The starting design is a 90-residue helical minibinder with no reliably predicted position on its target, bacterial ribosome-binding factor A. All structures and binding outcomes here are computed, not measured.

Target sequence: MSIKHERLEGTILKEVSEILSTVIKNPKYGFVTVTDVQVTRDISFANIYVSFLNTKDVKSQDRLEELKRVKGVVRGELAKRLKIRKVPELIFKIDDSIDKGNRIEEILEDLKKTKE

Starting design: QEEEEEERRLKKKFETFFNNELFQLENMREEMKEEEKEGDEEKRKKLEKLEDIINKGKSLREEMEKNGLTLPEIISITKSFEKDIYKFLQ

Modelled complex:
Amino acid sequence: MSIKHERLEGTILKEVSEILSTVIKNPKYGFVTVTDVQVTRDISFANIYVSFLNTKDVKSQDRLEELKRVKGVVRGELAKRLKIRKVPELIFKIDDSIDKGNRIEEILEDLKKTKE
Amino acid sequence: QEEEEEERRLKKKFETFFNNELFQLENMREEMKEEEKEGDEEKRKKLEKLEDIINKGKSLREEMEKNGLTLPEIISITKSFEKDIYKFLQ
């Protein structure tokens, strides 16, 4: 991928992160973190990978559905901030790599505690 | 080669995750400062707790950037920070 394409992905990551945390008040998707952005070569789609801070009562898939409900608002704000003629359609996806890392640490801590 | 690249990719994801969480907390702090103008002592104490979490996060980020931390160390730091955030949001 070109350097300009990678810069667009980084810019989208920063702007979407800001939009999700500042523009949407009392978001039903909760505390969400954008971990990666991958834009298609023709800039038609942007895959926005997210991780949620889960609570006992709400699962990541439920929060993802709430995030999808505000996709139009997010894209509209992104368009204003990017000031480009072609703004990609946003596709939100759960990034489970953070959950896998937390599971590894949990296993390591359990091993330590069995010998304390 | 494959395992080393996967580890590097995970490290970058955890670092991005940490930076974005810290950024969100800083935005929350600014929003709470505007609301605190109404003189609510309870919100003032909550703002102080948020400041402490943000400062701890900045210190942890600096540690991650200065040192070649292992993936388990980065995960442990990120998990500890996320635990603090979780308690604060309750």

Each round makes changes to the running best, initially this design. Residues belong to the binder unless marked as the target's.

## Round 1

Are K13R, I85N and L89G, taken together, neutral for binding? No, they are predicted to be detrimental. Position 13 lies in the first helix, and 85 and 89 in the third. Neither version docks convincingly, so contacts cannot explain the result, although trading hydrophobic residues for asparagine and glycine can weaken a helix.

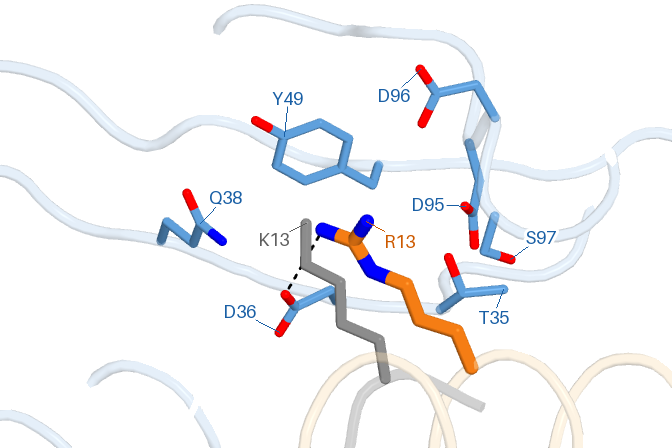
K13R near target Thr35, Asp36 and Asp95, with the old side chain gray, the new one orange and target residues blue. Throughout, dashed lines are the polar contacts of just the one model drawn; only those that persist from model to model count as bonds in the text.

## Round 2

Would a variant with K13M and L89I be preferred over the running best? No, the running best is predicted to bind better. Methionine removes a positive charge and isoleucine branches closer to the backbone, but the placement stays uncertain and offers no explanation.

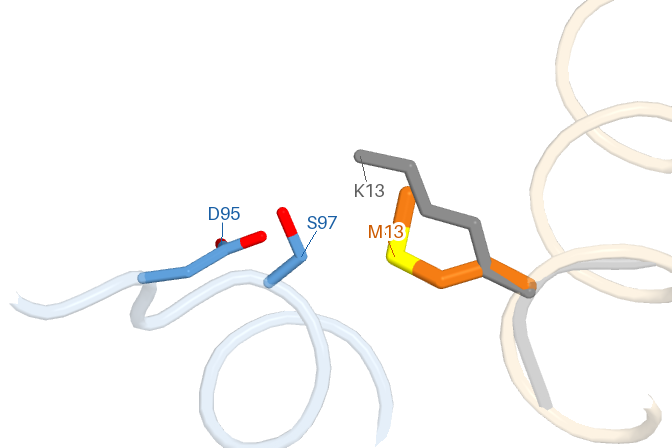
K13M near target Asp95 and Ser97, with the old binder laid onto the new pose.

## Round 3

Is the version with F14L, E21L and I85V a better binder? No, the two are predicted to be about on par. The first helix loses a ring and a negative charge, and position 85 shrinks, yet no dependable pose emerges. The starting design stays.

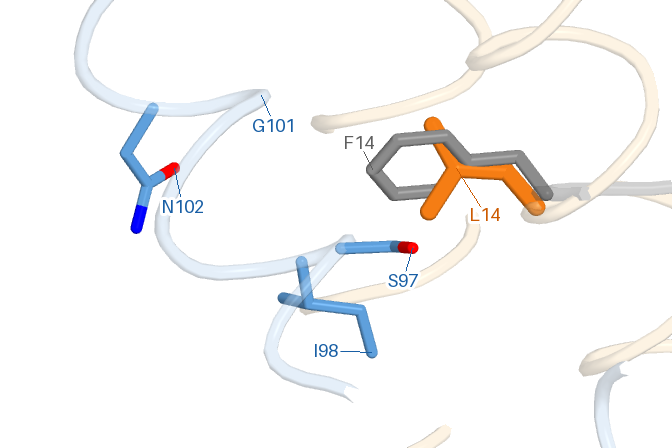
F14L near target Ser97, Ile98, Gly101 and Asn102.

## Round 4

Do K13R, T16N and N27T leave binding unchanged? No, they are predicted to help, and all three are carried forward. The binder now has a defined pose. Arg13 lies against target Thr35, Asp36 and Ser97 and forms salt bridges with target Asp36, Asp95 and Asp96, despite the like charge of target Lys100 nearby. Asn16 rests against target Leu13 and Thr35 and hydrogen-bonds to the latter's backbone. Thr27 makes no lasting contact.

Arginine's broad, charged tip suits an acidic cluster. However, K13R was also in the unsuccessful set of round 1, so its companions matter.

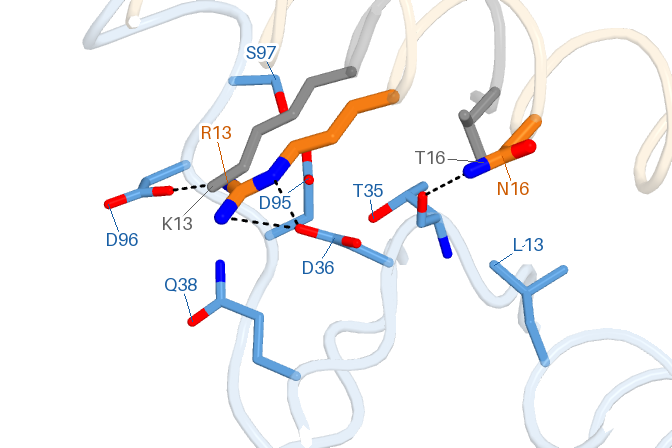
K13R and T16N with target Leu13, Thr35, Asp36, Asp95 and Asp96.

## Round 5

Would F17Y, E31Q and K79D engage the target better? No, the running best is predicted to bind far better, and the variant has no settled pose. Phe17 had covered target Thr33 and Thr35, Glu31 had formed a salt bridge with target Lys25, and Lys79 had only grazed target Ile98 and Asn102. A hydroxyl added to a covered ring or the lost charge pair could be responsible.

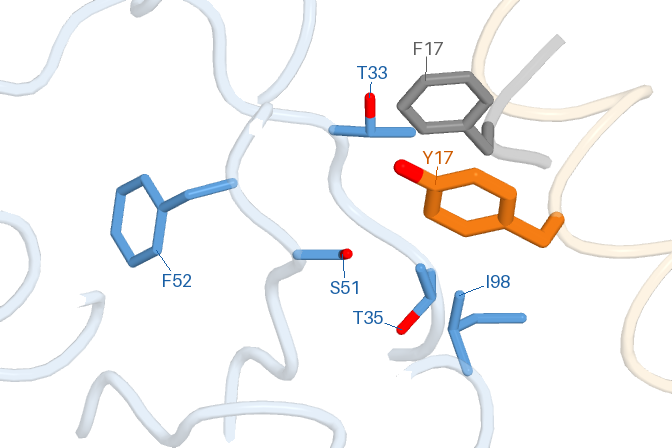
F17Y near target Thr33, Thr35, Ser51 and Ile98.

## Round 6

Do R9V, E21D and F23Q make a better binder? No, a poorer one is predicted, with an uncertain pose. Valine cannot replace Arg9's salt bridge to target Asp36. Aspartate has less reach than Glu21, which lay against target Phe31 and hydrogen-bonded to target Thr33. Glutamine lacks the ring that Phe23 set against target Thr22. Any of these might contribute.

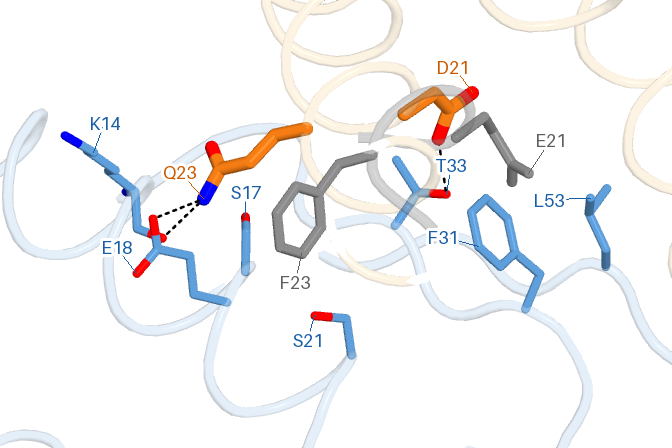
E21D and F23Q near target Glu18, Ser21, Phe31 and Thr33.

## Round 7

Is the combination of F23L, E31R and L89V neutral? No, it is predicted to weaken binding, and the docking becomes unreliable. Arginine puts a positive charge where Glu31 paired with target Lys25, which may cause repulsion. The other changes shrink Phe23, beside target Thr22, and Leu89, which brushed target Phe31 and Asn54.

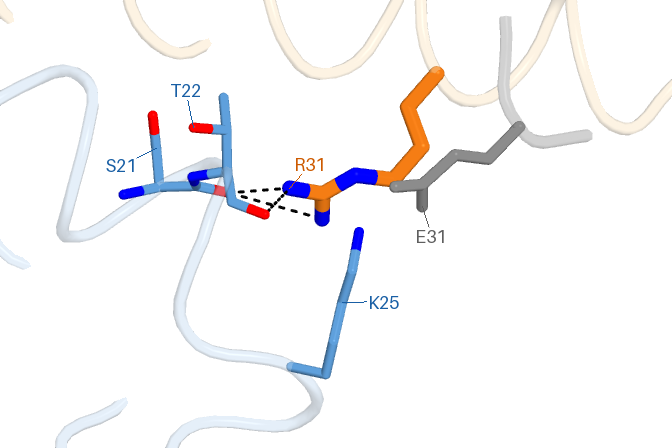
E31R near target Ser21, Thr22 and Lys25.

## Round 8

Would a design with R13N and L89Y be preferred? No, it is predicted to bind far worse, and it cannot be placed with confidence. Short, neutral asparagine cannot reproduce Arg13's salt bridges to the target's aspartates. That is a plausible cause, though a bulky tyrosine also replaces the lightly engaged Leu89.

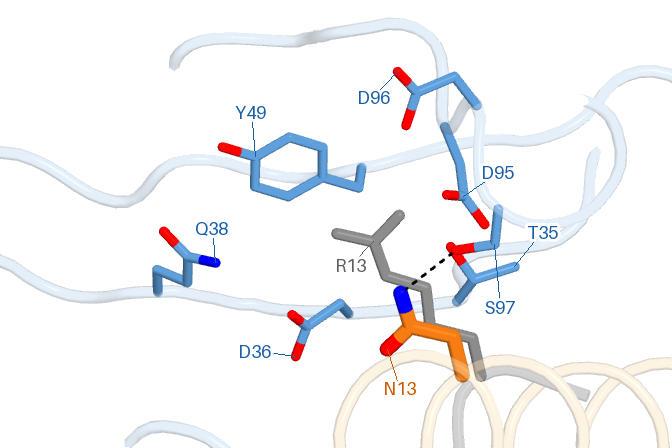
R13N near target Asp36, Asp95 and Asp96.

## Round 9

Is the version with I75Y and K79N a better binder? Yes, it is predicted to be far better and becomes the running best. In the third helix, Ile75 had rested on target Gly101, whereas the longer Tyr75 hydrogen-bonds to the backbone of target Ser97. Asn79 skims target Asn102, and Lys79's faint contact with target Ile98 is gone.

Phe17 now reaches target Ile98 and Arg13 nestles against target Asp95, while Glu6 and Leu10 give up contacts around target Ser97, Lys100 and Ile104. Tyrosine's hydroxyl may anchor the third helix, but the two changes share the credit.

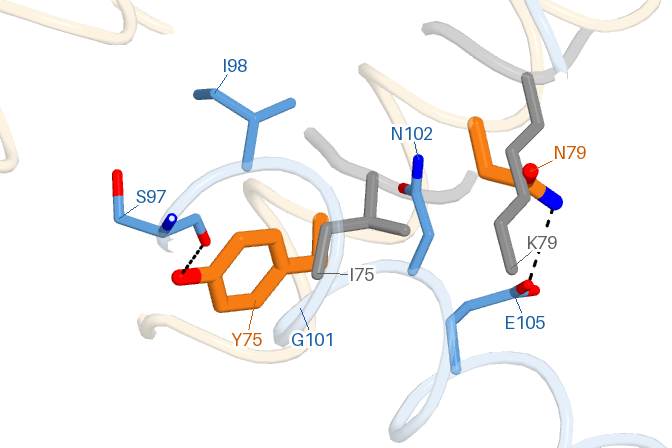
I75Y and K79N with target Ser97, Ile98, Gly101 and Asn102.

## Round 10

Are N20S and E82F neutral for binding? No, a large loss is predicted. Asn20 had hydrogen-bonded to target Ser17 and the backbone of target Val34, but here Ser20 only leans on target Thr33. Phe82 keeps Glu82's contact with target Leu53 and adds target Ile98. Tyr86 and Gln90 also gain contacts, while Phe17 leaves target Thr35 and Ser51 and Glu21 loosens against target Thr33. The new ring may favor the third helix at the expense of the first.

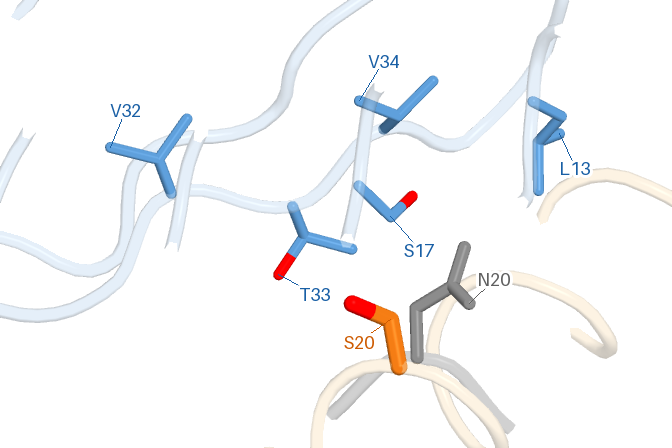
N20S with target Ser17, Thr33 and Val34.

## Round 11

Would E21A, Q24N and G57L be preferred over the running best? No, predicted binding is about the same, so they are not kept. Ala21 still meets target Phe31 but loses Glu21's hydrogen bond to target Thr33. Asn24 retains Gln24's contact with target Phe31 and its bond to the backbone of target Val32, while swapping a bond to target Thr33 for one to target Ser21. Position 57, in the second helix, stays off the target. The bonds to target Thr33 appear dispensable.

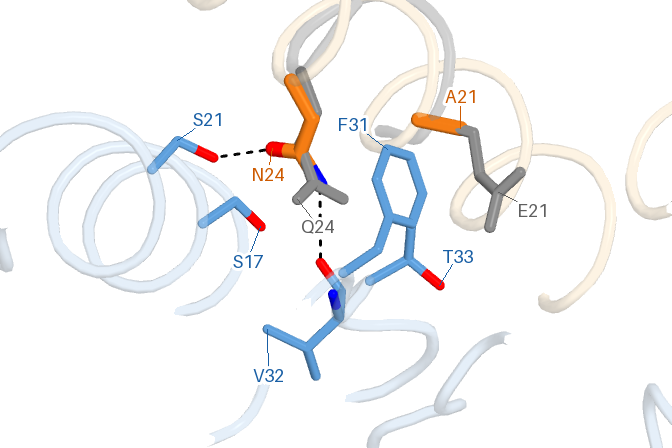
Q24N and E21A with target Ser21, Phe31, Val32 and Thr33.

## Round 12

Do F17W, P72N and I85W give a better binder? No, a far poorer one is predicted, with no trustworthy pose. Phe17 had fitted among target Thr33, Thr35, Ser51 and Ile98, and Ile85 against target Phe31 and Leu53. Tryptophan may be too large at either site. Pro72 had no stable target contact, though replacing it could affect the fold.

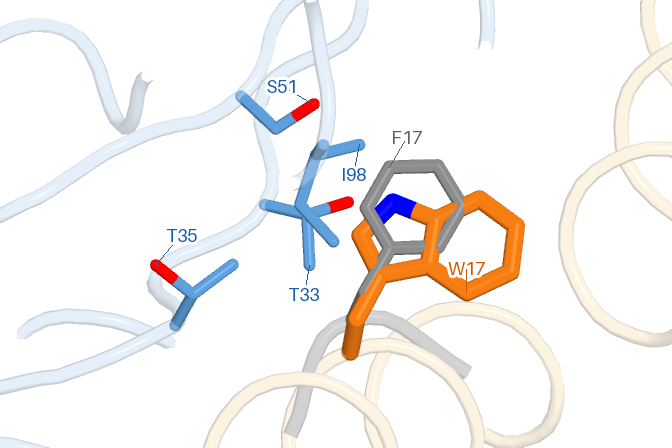
F17W near target Thr33, Thr35, Ser51 and Ile98.

## Round 13

Are N20S, E21A and I53L a neutral set? No, they are predicted to improve binding and are carried forward. This time Ser20 preserves the hydrogen bonds to target Ser17 and the Val34 backbone, and also touches target Thr33. Ala21 keeps target Phe31 while letting go of target Thr33. Leu53, in the second helix, is no more engaged than Ile53 was, and Phe17 loses target Thr35, Ser51 and Ile98.

Smaller neighbors may let the helix sit more comfortably on the target's strand. Both N20S and E21A appeared earlier without a gain, so the benefit seems to depend on context.

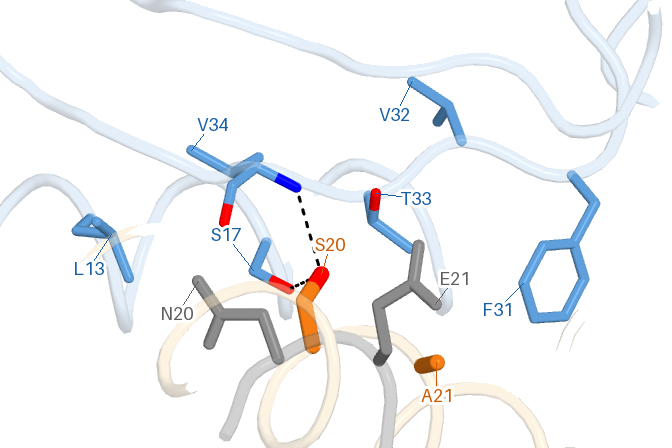
N20S and E21A with target Ser17, Phe31, Thr33 and Val34.

## Round 14

Would L10P, F23W and Y86F engage the target better? No, the running best is predicted to bind better. Pro10 loses Leu10's glancing contact with target Ser97, and proline tends to disrupt helices. Trp23 meets target Leu13 and Lys14, leaving Phe23's site on target Glu18, Ser21 and Thr22. Phe86 contacts target Asn54 where Tyr86 met target Leu53. Helix strain or the displaced rings could outweigh Phe17's regained contact with target Ile98.

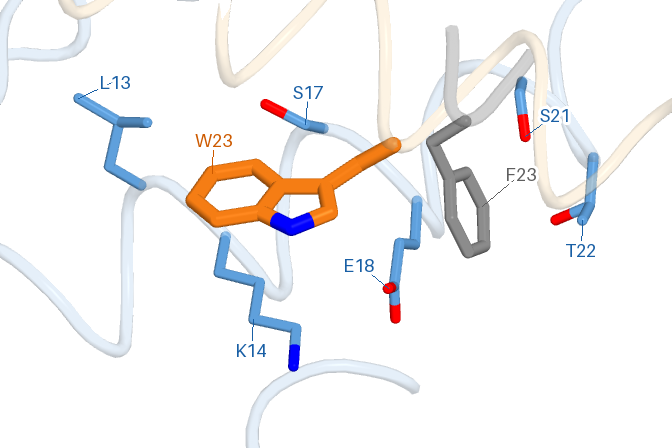
F23W with target Leu13, Lys14, Glu18, Ser21 and Thr22.

## Round 15

Is the version with F17M, Q24N and D52E a better binder? No, it is predicted to be roughly equal and is set aside. Flexible Met17 keeps target Thr33 and adds target Thr35. Asn24 stays against target Ser21 and Phe31 but loses the bond to the target Val32 backbone. Position 52 remains away from the interface. New contacts from Leu10, Thr27 and Met28 may help offset the lost bond.

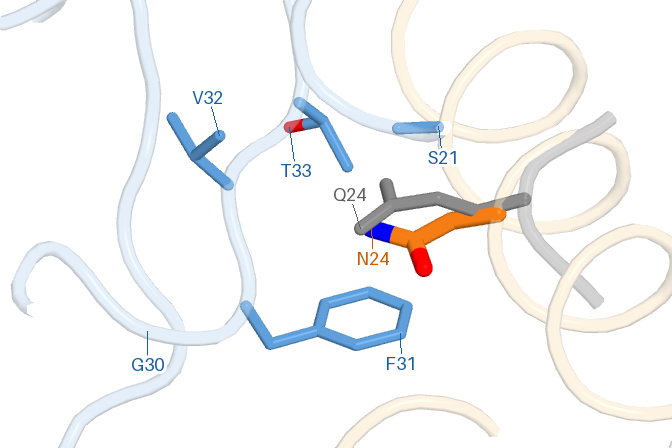
Q24N with target Ser21, Phe31 and Val32.

## Round 16

Do N16I, F23Y and Q24H leave binding unchanged? No, they are predicted to be strongly detrimental. Ile16 still touches target Leu13, but its side chain cannot make Asn16's hydrogen bond to the target Thr35 backbone. Tyr23 loses Phe23's hold on the target. His24 keeps target Phe31 and the Val32 backbone bond but leaves target Ser21.

The pose shifts, taking Phe17 off target Thr33 and breaking Ser20's hydrogen bonds. New contacts from Arg9, Glu82 and Leu89 apparently cannot compensate.

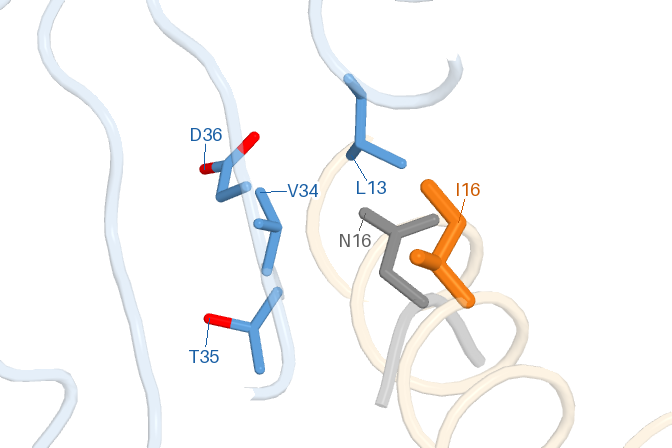
N16I with target Leu13, Val34, Thr35 and Asp36.

## What the target wants

The best design overall comes from round 13 and carries K13R, T16N, N20S, E21A, N27T, I53L, I75Y and K79N. It has a confidently modelled interface and is predicted to bind far better than the start.

Final design: QEEEEEERRLKKRFENFFNSALFQLETMREEMKEEEKEGDEEKRKKLEKLEDLINKGKSLREEMEKNGLTLPEIYSITNSFEKDIYKFLQ

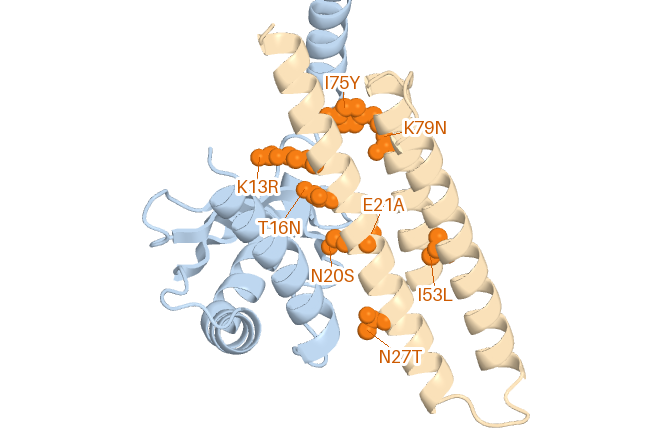
The final complex, with the target pale blue, the binder pale orange and side chains that differ from the start as orange spheres.

The predictions favor a first helix lying along the target strand from Val32 to Asp36. It needs a long positive side chain at 13 for target Asp36 and Asp95, and polar groups at 16, 20 and 24 that can bond to the strand's backbone, as asparagine, serine and glutamine do.

Hydrophobic contacts surround these bonds. Phe14 meets target Ile98, Phe17 covers target Thr33, with methionine apparently tolerated, and Phe23 lies on target Glu18, Ser21 and Thr22. Ala21, Leu25, Ile85 and Leu89 gather around target Phe31, and Glu82, Ile85 and Tyr86 around target Leu53. At 75, the predictions favor tyrosine, which reaches both the target's Ser97 backbone and its Ile104.

The models argue against removing the charge at 13, losing hydrogen bonding at 16, replacing Phe23 or Glu31, putting larger rings at 17, 82 or 85, and placing proline in the first helix. Each was tried alongside other changes, so these cautions are inferences.